A single tryptophan stands out in the target, an archaeal ArnR1-like winged helix-turn-helix domain-containing protein. It lies on an early helix, within a site that also takes in a later helix and the C-terminal tail.

Target sequence: MNNRRTQYEIYWEILTYCNTPRSITQIIQRCNLNSKIGQEHVDFLVLKGYLEKTLEKERFLFTTTSAAKGYVEIFMKLYLELFQNSPEFKL

Starting nanobody (VHH): EVQLVESGGGLVQPGGSLRLSCAASGFLLEFTLMSWVRQAPGKGLEWIGRIFTPELIGYNPSLKSLVTISRDNSKNTLYLQMNSLRAEDTATYYCARLLFFGLGGGDIGADYWGQGTTVTVSS

Predicted complex (target, then binder):
């Protein structure tokens, strides 16, 4: 269960996952979200300009934009500060 | 389609320098945690370093004095500069794209690897 994640951590996960175009189904499954919550988060990120919504062959794909750079960098910096020398982070 | 293509390997004399490239396509390096890893003959993988931004670079402490990671976003290309090479630096060098797979757990793994480029340091 993911009840320990804040919505801001969920946004970070979505934005890092969408560095390649992803469908809503892929986002929901990867980030372990229910479809209502997942769609709400994706819609919010599109509204903010952090995700770009494109149409490909009758389905929508979502891709992270340069506007999200600052948000993603803040979380990556925090994560690396805590975990960059841990055994599970040997890549 | 995601692709990573390393280049710049070859034969180099001890004490020499070499710059490796990793050309990325199908995604933007600007938002991606990237890693350099090497594998010497008969040995396991050895992490070299990772980069998210020029201000967020981490290096393997045992290699930090010998290597520099950089990137050029306009060419979507990652670089590994290696200096003062020794025979022990002979290896196949790979770039990898890292992706978070954490659902509250924070797992990171490589979801794409390049084919590798071989560096041989001949004494």
């Amino acid at each position: 269960m993911n009840n320990r994640r804040t919505q801001y951590e969920i946004y970070w996960e979505i934005l890092t996952y969408c560095n390649t175009p992803r469908s809503i189904t892929q986002i929901i499954q990867r980030c372990n979200l229910n479809s209502k919550i997942g769609q709400e988060h994706v819609d919010f990120l599109v509204l903010k300009g952090y995700l770009e919504k494109t149409l490909e062959k009758e389905r929508f794909l979502f891709t992270t934009t340069s506007a999200a750079k600052g948000y993603v960098e803040i979380f990556m910096k925090l994560y690396l500060e805590l975990f960059q020398n841990s055994p599970e982070f040997k890549l | 389609e995601v692709q990573l293509v390393e280049s710049g390997g070859g034969l180099v004399q001890p004490g020499g320098s070499l710059r490796l490239s990793c050309a990325a396509s199908g995604f933007l390096l600007e938002f991606t945690l990237m890693s350099w890893v090497r594998q010497a003959p008969g040995k396991g993988l050895e992490w070299i370093g990772r980069i998210f931004t020029p201000e967020l670079i981490g290096y393997n402490p045992s290699l930090k004095s010998l290597v520099t990671i950089s990137r050029d976003n306009s060419k979507n290309t990652l670089y590994l500069q290696m200096n003062s090479l020794r025979a022990e630096d002979t290896a196949t060098y790979y770039c990898a794209r890292l992706l978070f797979f954490g659902l509250g757990g924070g797992d990171i793994g490589a979801d794409y690897w390049g084919q590798g480029t071989t560096v041989t340091v001949s004494s």

Both chains are numbered sequentially, without an antibody numbering scheme. Every structure and every effect on binding described here is predicted by computation rather than measured. Each mutant is built from, and compared with, the best design so far, called the incumbent.

## Mutant 1

T32Y in CDR1 and R50F in CDR2 give a poorer predicted binder. Originally, binder T32 hydrogen-bonds to target N19, while R50 bonds to the backbone of target Q84, F89 and L91. Phenylalanine's side chain cannot donate such bonds, but the mutant has no reliable modelled placement, and neither substitution can be singled out.

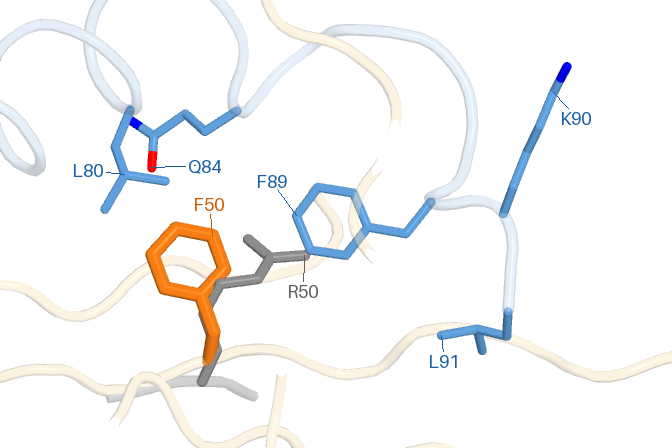
R50F near target Q84, F89 and L91, with the old side chain gray, the new one orange and target residues blue. Each close-up shows one of several predicted models, with close polar atoms joined by dashes; only those that persist from model to model count as bonds in the text.

## Mutant 2

R50T alone also makes a poorer predicted binder. Its contacts are again uncertain, but this time the cost belongs to position 50. Threonine is probably too short to replace arginine as a donor to the target's tail.

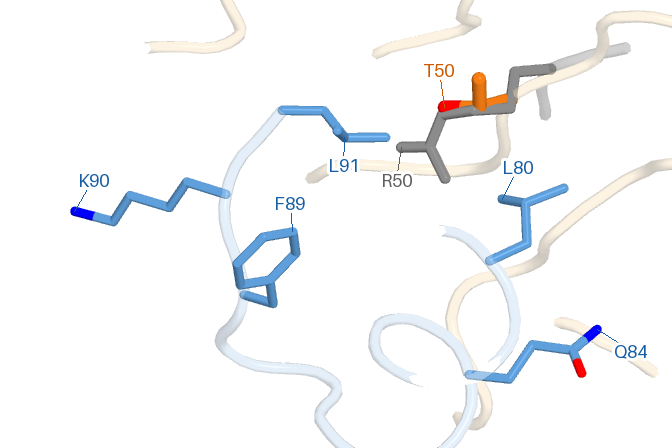
R50T beside target Q84, F89 and L91.

## Mutant 3

With E30D and F52R, the nanobody is a poorer predicted binder. In the incumbent, E30 forms a salt bridge with target K69, and F52 rests against target V72, E73 and M76. Shortening the acid or placing a charge against that largely nonpolar patch could each hurt, though no dependable structure shows how.

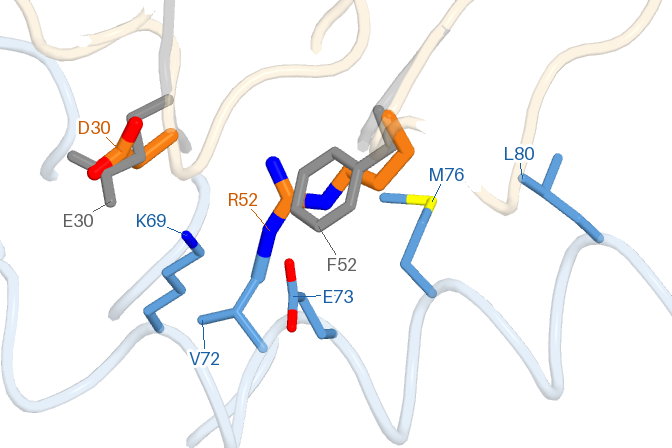
F52R and E30D with target K69, V72, E73 and M76.

## Mutant 4

F100L and I108L, both in CDR3, leave predicted binding about the same, so the starting design stays. Binder L100 keeps target W12, M76 and Y79 but loses T16; L108 keeps target F89 but loses Y79. Leucine apparently preserves enough of the hydrophobic packing.

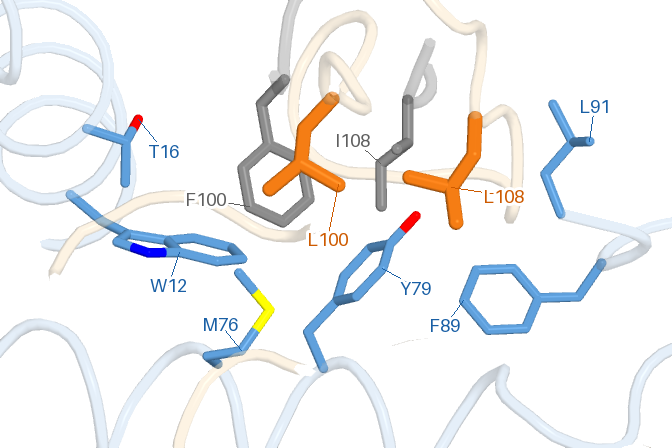
F100L and I108L among target W12, T16, M76, Y79 and F89.

## Mutant 5

F31L yields a better predicted binder and becomes the incumbent. The CDR1 phenylalanine lies against target T65, S66 and K69, whereas leucine meets T64 and K69. Binder L28 gains a backbone hydrogen bond to target N19, although some contacts elsewhere lapse. The smaller side chain may let CDR1 settle more comfortably.

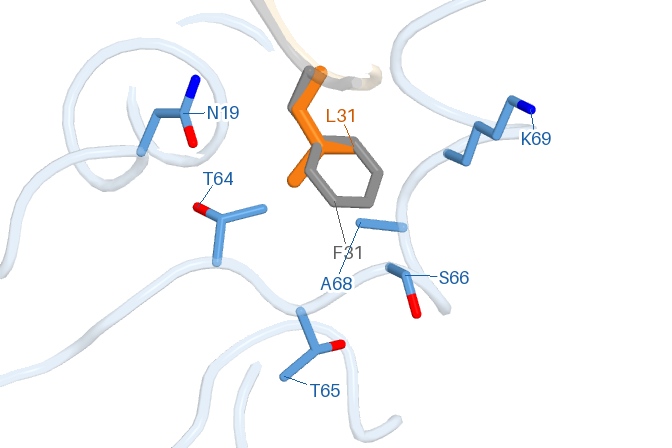
F31L near target N19, T64, T65, S66 and K69.

## Mutant 6

Combining L98P with F100L produces a comparable predicted binder, which is not kept. Proline maintains the contact with target L91. Position 100 gives up target W12 for F89, and its backbone hydrogen bond moves from target R30 to Y79. These exchanges may roughly cancel.

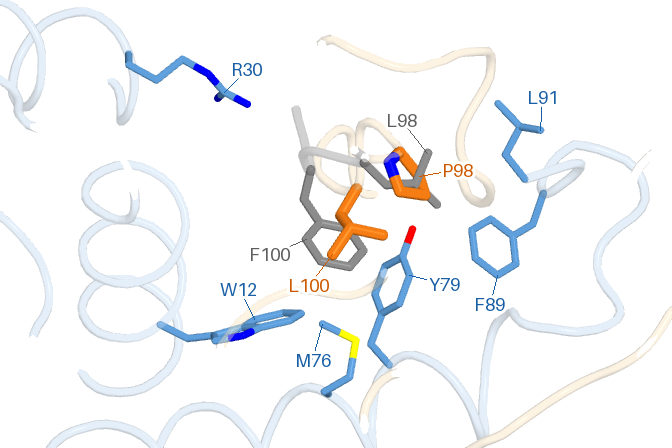
F100L and L98P with target W12, R30, Y79, F89 and L91.

## Mutant 7

Predicted binding is essentially unchanged by L28N and D107Y, and the incumbent stands. Binder position 28 loses its backbone bond to target N19. D107 only grazes target Y79, and the tyrosine replacing it finds no stable partner. Renewed packing of binder I108 against target Y79 may offset the lost bond.

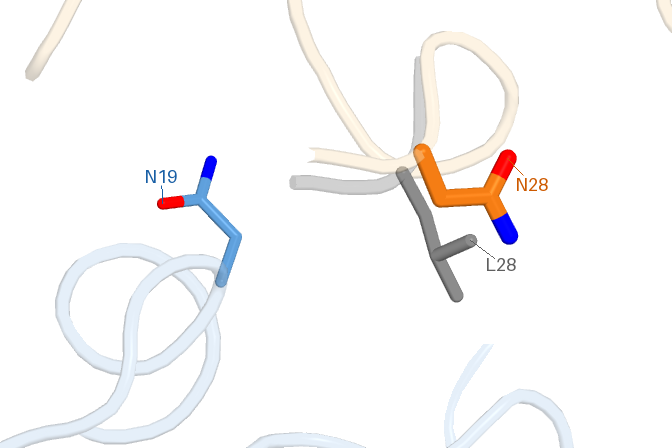
L28N beside target N19.

## Mutant 8

A poorer predicted binder results from F52M and L103V. Of target V72, E73 and M76, methionine retains only M76; of target R5, E9 and W12, valine retains only E9. Both replacements cover less surface, so either could account for the decline.

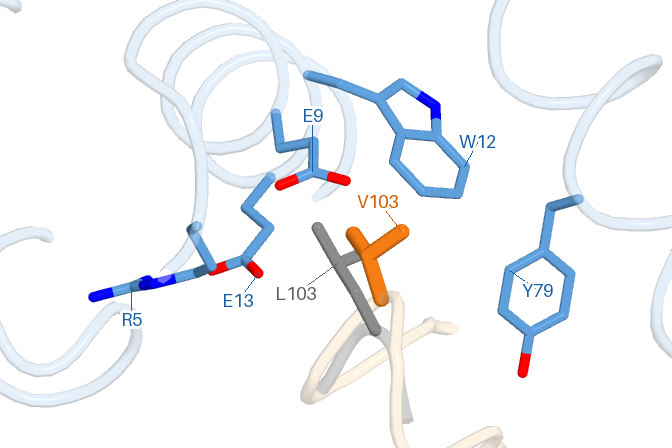
L103V near target R5, E9 and W12.

## Mutant 9

G58S and L99D make a better predicted binder, and both are carried forward. Serine adds a hydroxyl that hydrogen-bonds to target Q84, where glycine has no lasting contact. Aspartate trades leucine's packing against target Y17 for a salt bridge with target R30. Both polar pairings are plausible contributors.

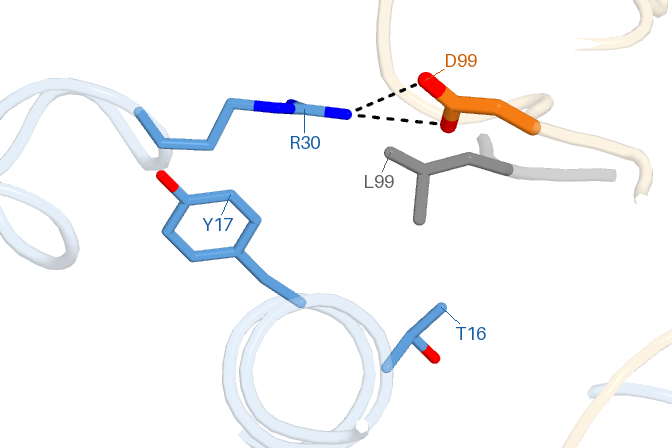
L99D with target T16, Y17 and R30.

## Mutant 10

The mutant carrying T32A and L103F is a better predicted binder and takes over as incumbent. Alanine forfeits the hydrogen bond to target N19. Binder L103 by now has no consistent partner, but phenylalanine reaches target E9, W12, F75, L78, Y79, L82 and F83. Burying a ring in this mostly hydrophobic patch probably outweighs the lost bond, though neither substitution is tested alone.

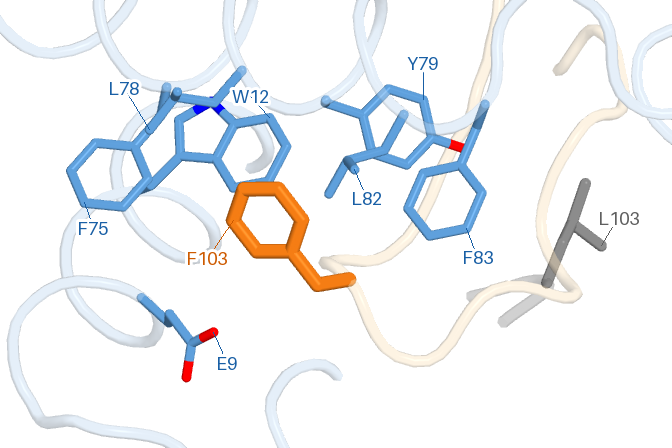
L103F among target W12, F75, L78, Y79, L82 and F83, with the old binder laid onto the new pose.

## Mutant 11

S35W together with G102I gives a poorer predicted binder. Tryptophan replaces serine's hydrogen bond to the backbone of target L91 with packing, while binder W47 and R50 lose their hold on that residue. Its bulk may displace the tail. Position 102 makes only glancing contacts before and after, but isoleucine could restrict the loop.

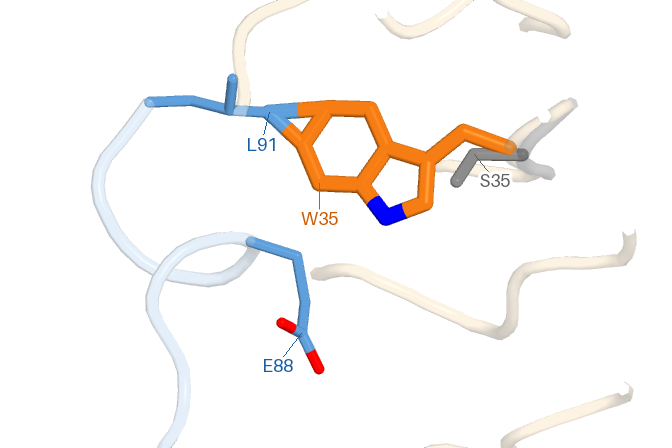
S35W beside target E88 and L91.

## Mutant 12

With D99E and D107Y comes a better predicted binder, the new incumbent. The longer glutamate keeps the salt bridge to target R30 and adds packing against it. Tyrosine, replacing an unengaged aspartate, lies against target F89 and hydrogen-bonds to the L91 backbone. D107Y makes neither contact in mutant 7, so any benefit seems to depend on the surrounding sequence.

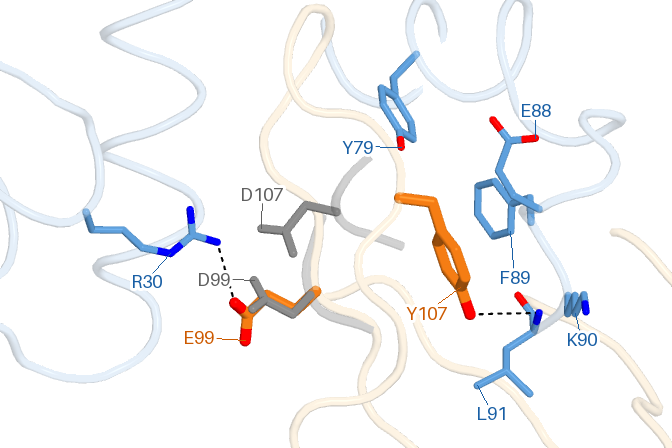
D107Y and D99E with target R30, F89 and L91.

## Mutant 13

R50I and G102S produce a far poorer predicted binder. Isoleucine still touches target F89 but cannot bond to the L91 backbone, and binder S58 loses target Q84. S102 lacks even glycine's light contacts. The result fits the earlier replacements of R50, although losing a flexible glycine may contribute.

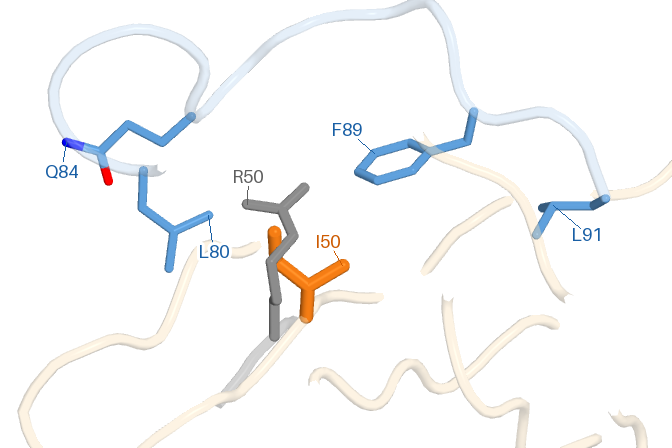
R50I near target Q84, F89 and L91.

## Mutant 14

On its own, L98Q makes the nanobody a poorer predicted binder. Leucine sits against target L91, whereas glutamine only brushes K90 and L91, and binder R50 loses its bond to the tail. Since proline is tolerated here in mutant 6, the position appears to favor nonpolar contact.

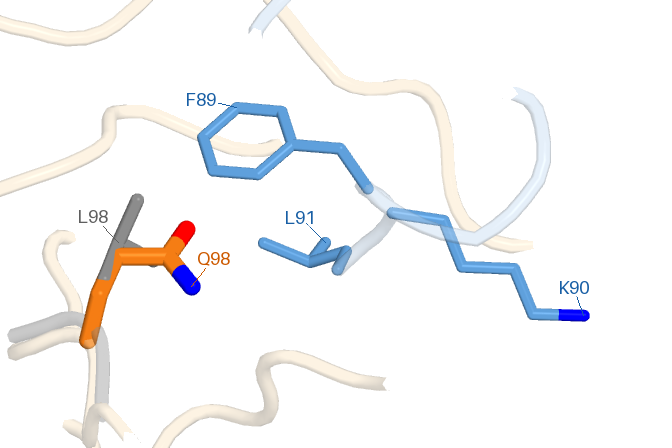
L98Q beside target F89, K90 and L91.

## Mutant 15

Introducing L31K and I108Q leaves a much poorer predicted binder. The incumbent's L31 contacts target N19, T64, K69 and V72; lysine keeps only N19, and neighboring binder residues F27 and L28 lose contacts too. Repulsion from target K69 may unseat CDR1. Position 108 loses just a faint contact with target R30, but its part cannot be excluded.

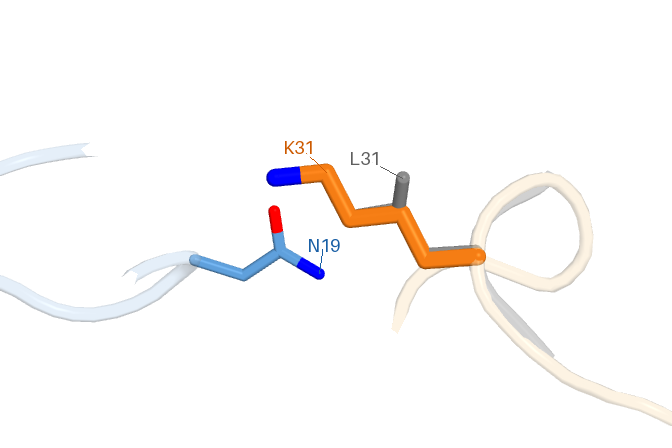
L31K near target N19, with the old binder superimposed on the new pose.

## Mutant 16

The pair G26E and R97H yields a poorer predicted binder. Position 26 skims target N19, T20 and P21 either way. Histidine removes a positive charge from beside target R22, but also loses arginine's hydrogen bond to target T20. That loss, along with lapsed contacts from binder L28, L31 and Y107, may outweigh any electrostatic relief.

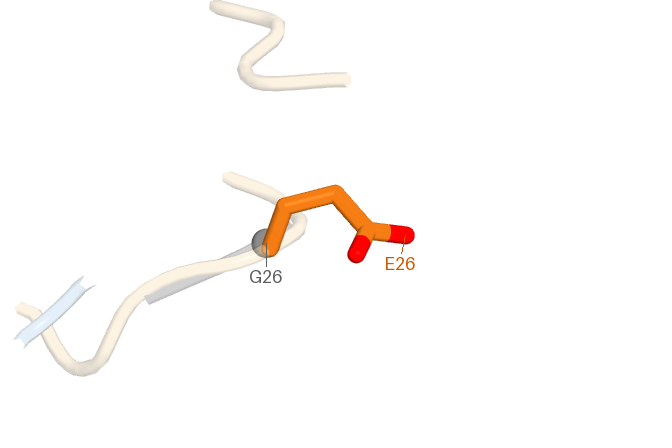
G26E, with no target residue close enough to be drawn.

## Mutant 17

T53N is neither a better nor a poorer predicted binder, and it is not adopted. Threonine rests on target E73, which asparagine scarcely reaches. Meanwhile binder L56 gains target L80, and binder E55 no longer lies near the like charge of target E73, so small effects may balance.

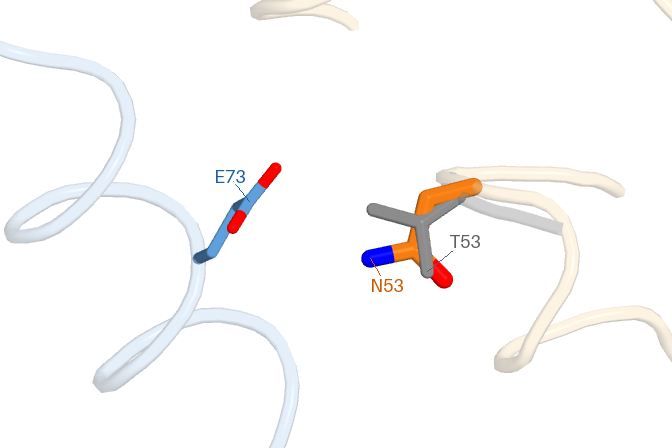
T53N beside target E73.

## What the target wants

The best design overall is mutant 12, a far better predicted binder than the start, with a confidently modelled interface. It carries F31L, T32A, G58S, L99E (by way of aspartate), L103F and D107Y.

Final sequence: EVQLVESGGGLVQPGGSLRLSCAASGFLLELALMSWVRQAPGKGLEWIGRIFTPELISYNPSLKSLVTISRDNSKNTLYLQMNSLRAEDTATYYCARLEFFGFGGGYIGADYWGQGTTVTVSS

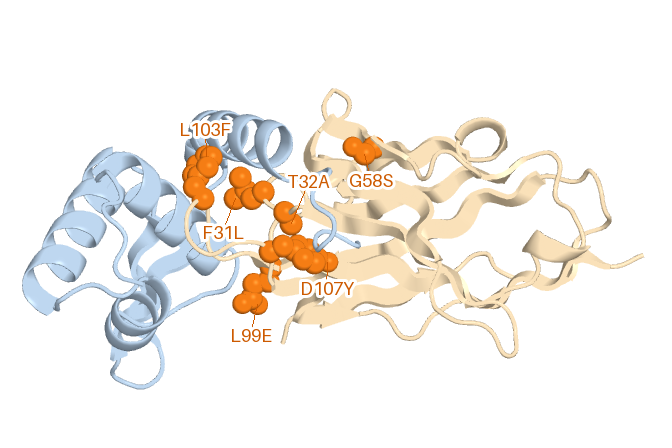
The final complex, with the target pale blue, the binder pale orange and side chains that differ from the start as orange spheres.

Across the target's helices, the predictions favor hydrophobic cover: binder F103 against the patch around target W12 and Y79, F52 against target V72 and M76, and leucine at binder position 31. Position 100 appears to accept phenylalanine or leucine.

At the target's tail, they favor hydrogen-bond donors backed by nonpolar packing. Binder R50 has the clearest support, with L98 and W47 against target L91. Binder S58 and Y107 add bonds here, and an acid at position 99 pairs with target R30, although each of these arrives alongside another substitution.

The predictions argue against replacing binder R50 or putting glutamine at 98. Less certainly, because the evidence comes from paired substitutions, they also disfavor lysine at 31, bulk at 35, and giving up the ring at 52, the arginine at 97 or the glycine at 102.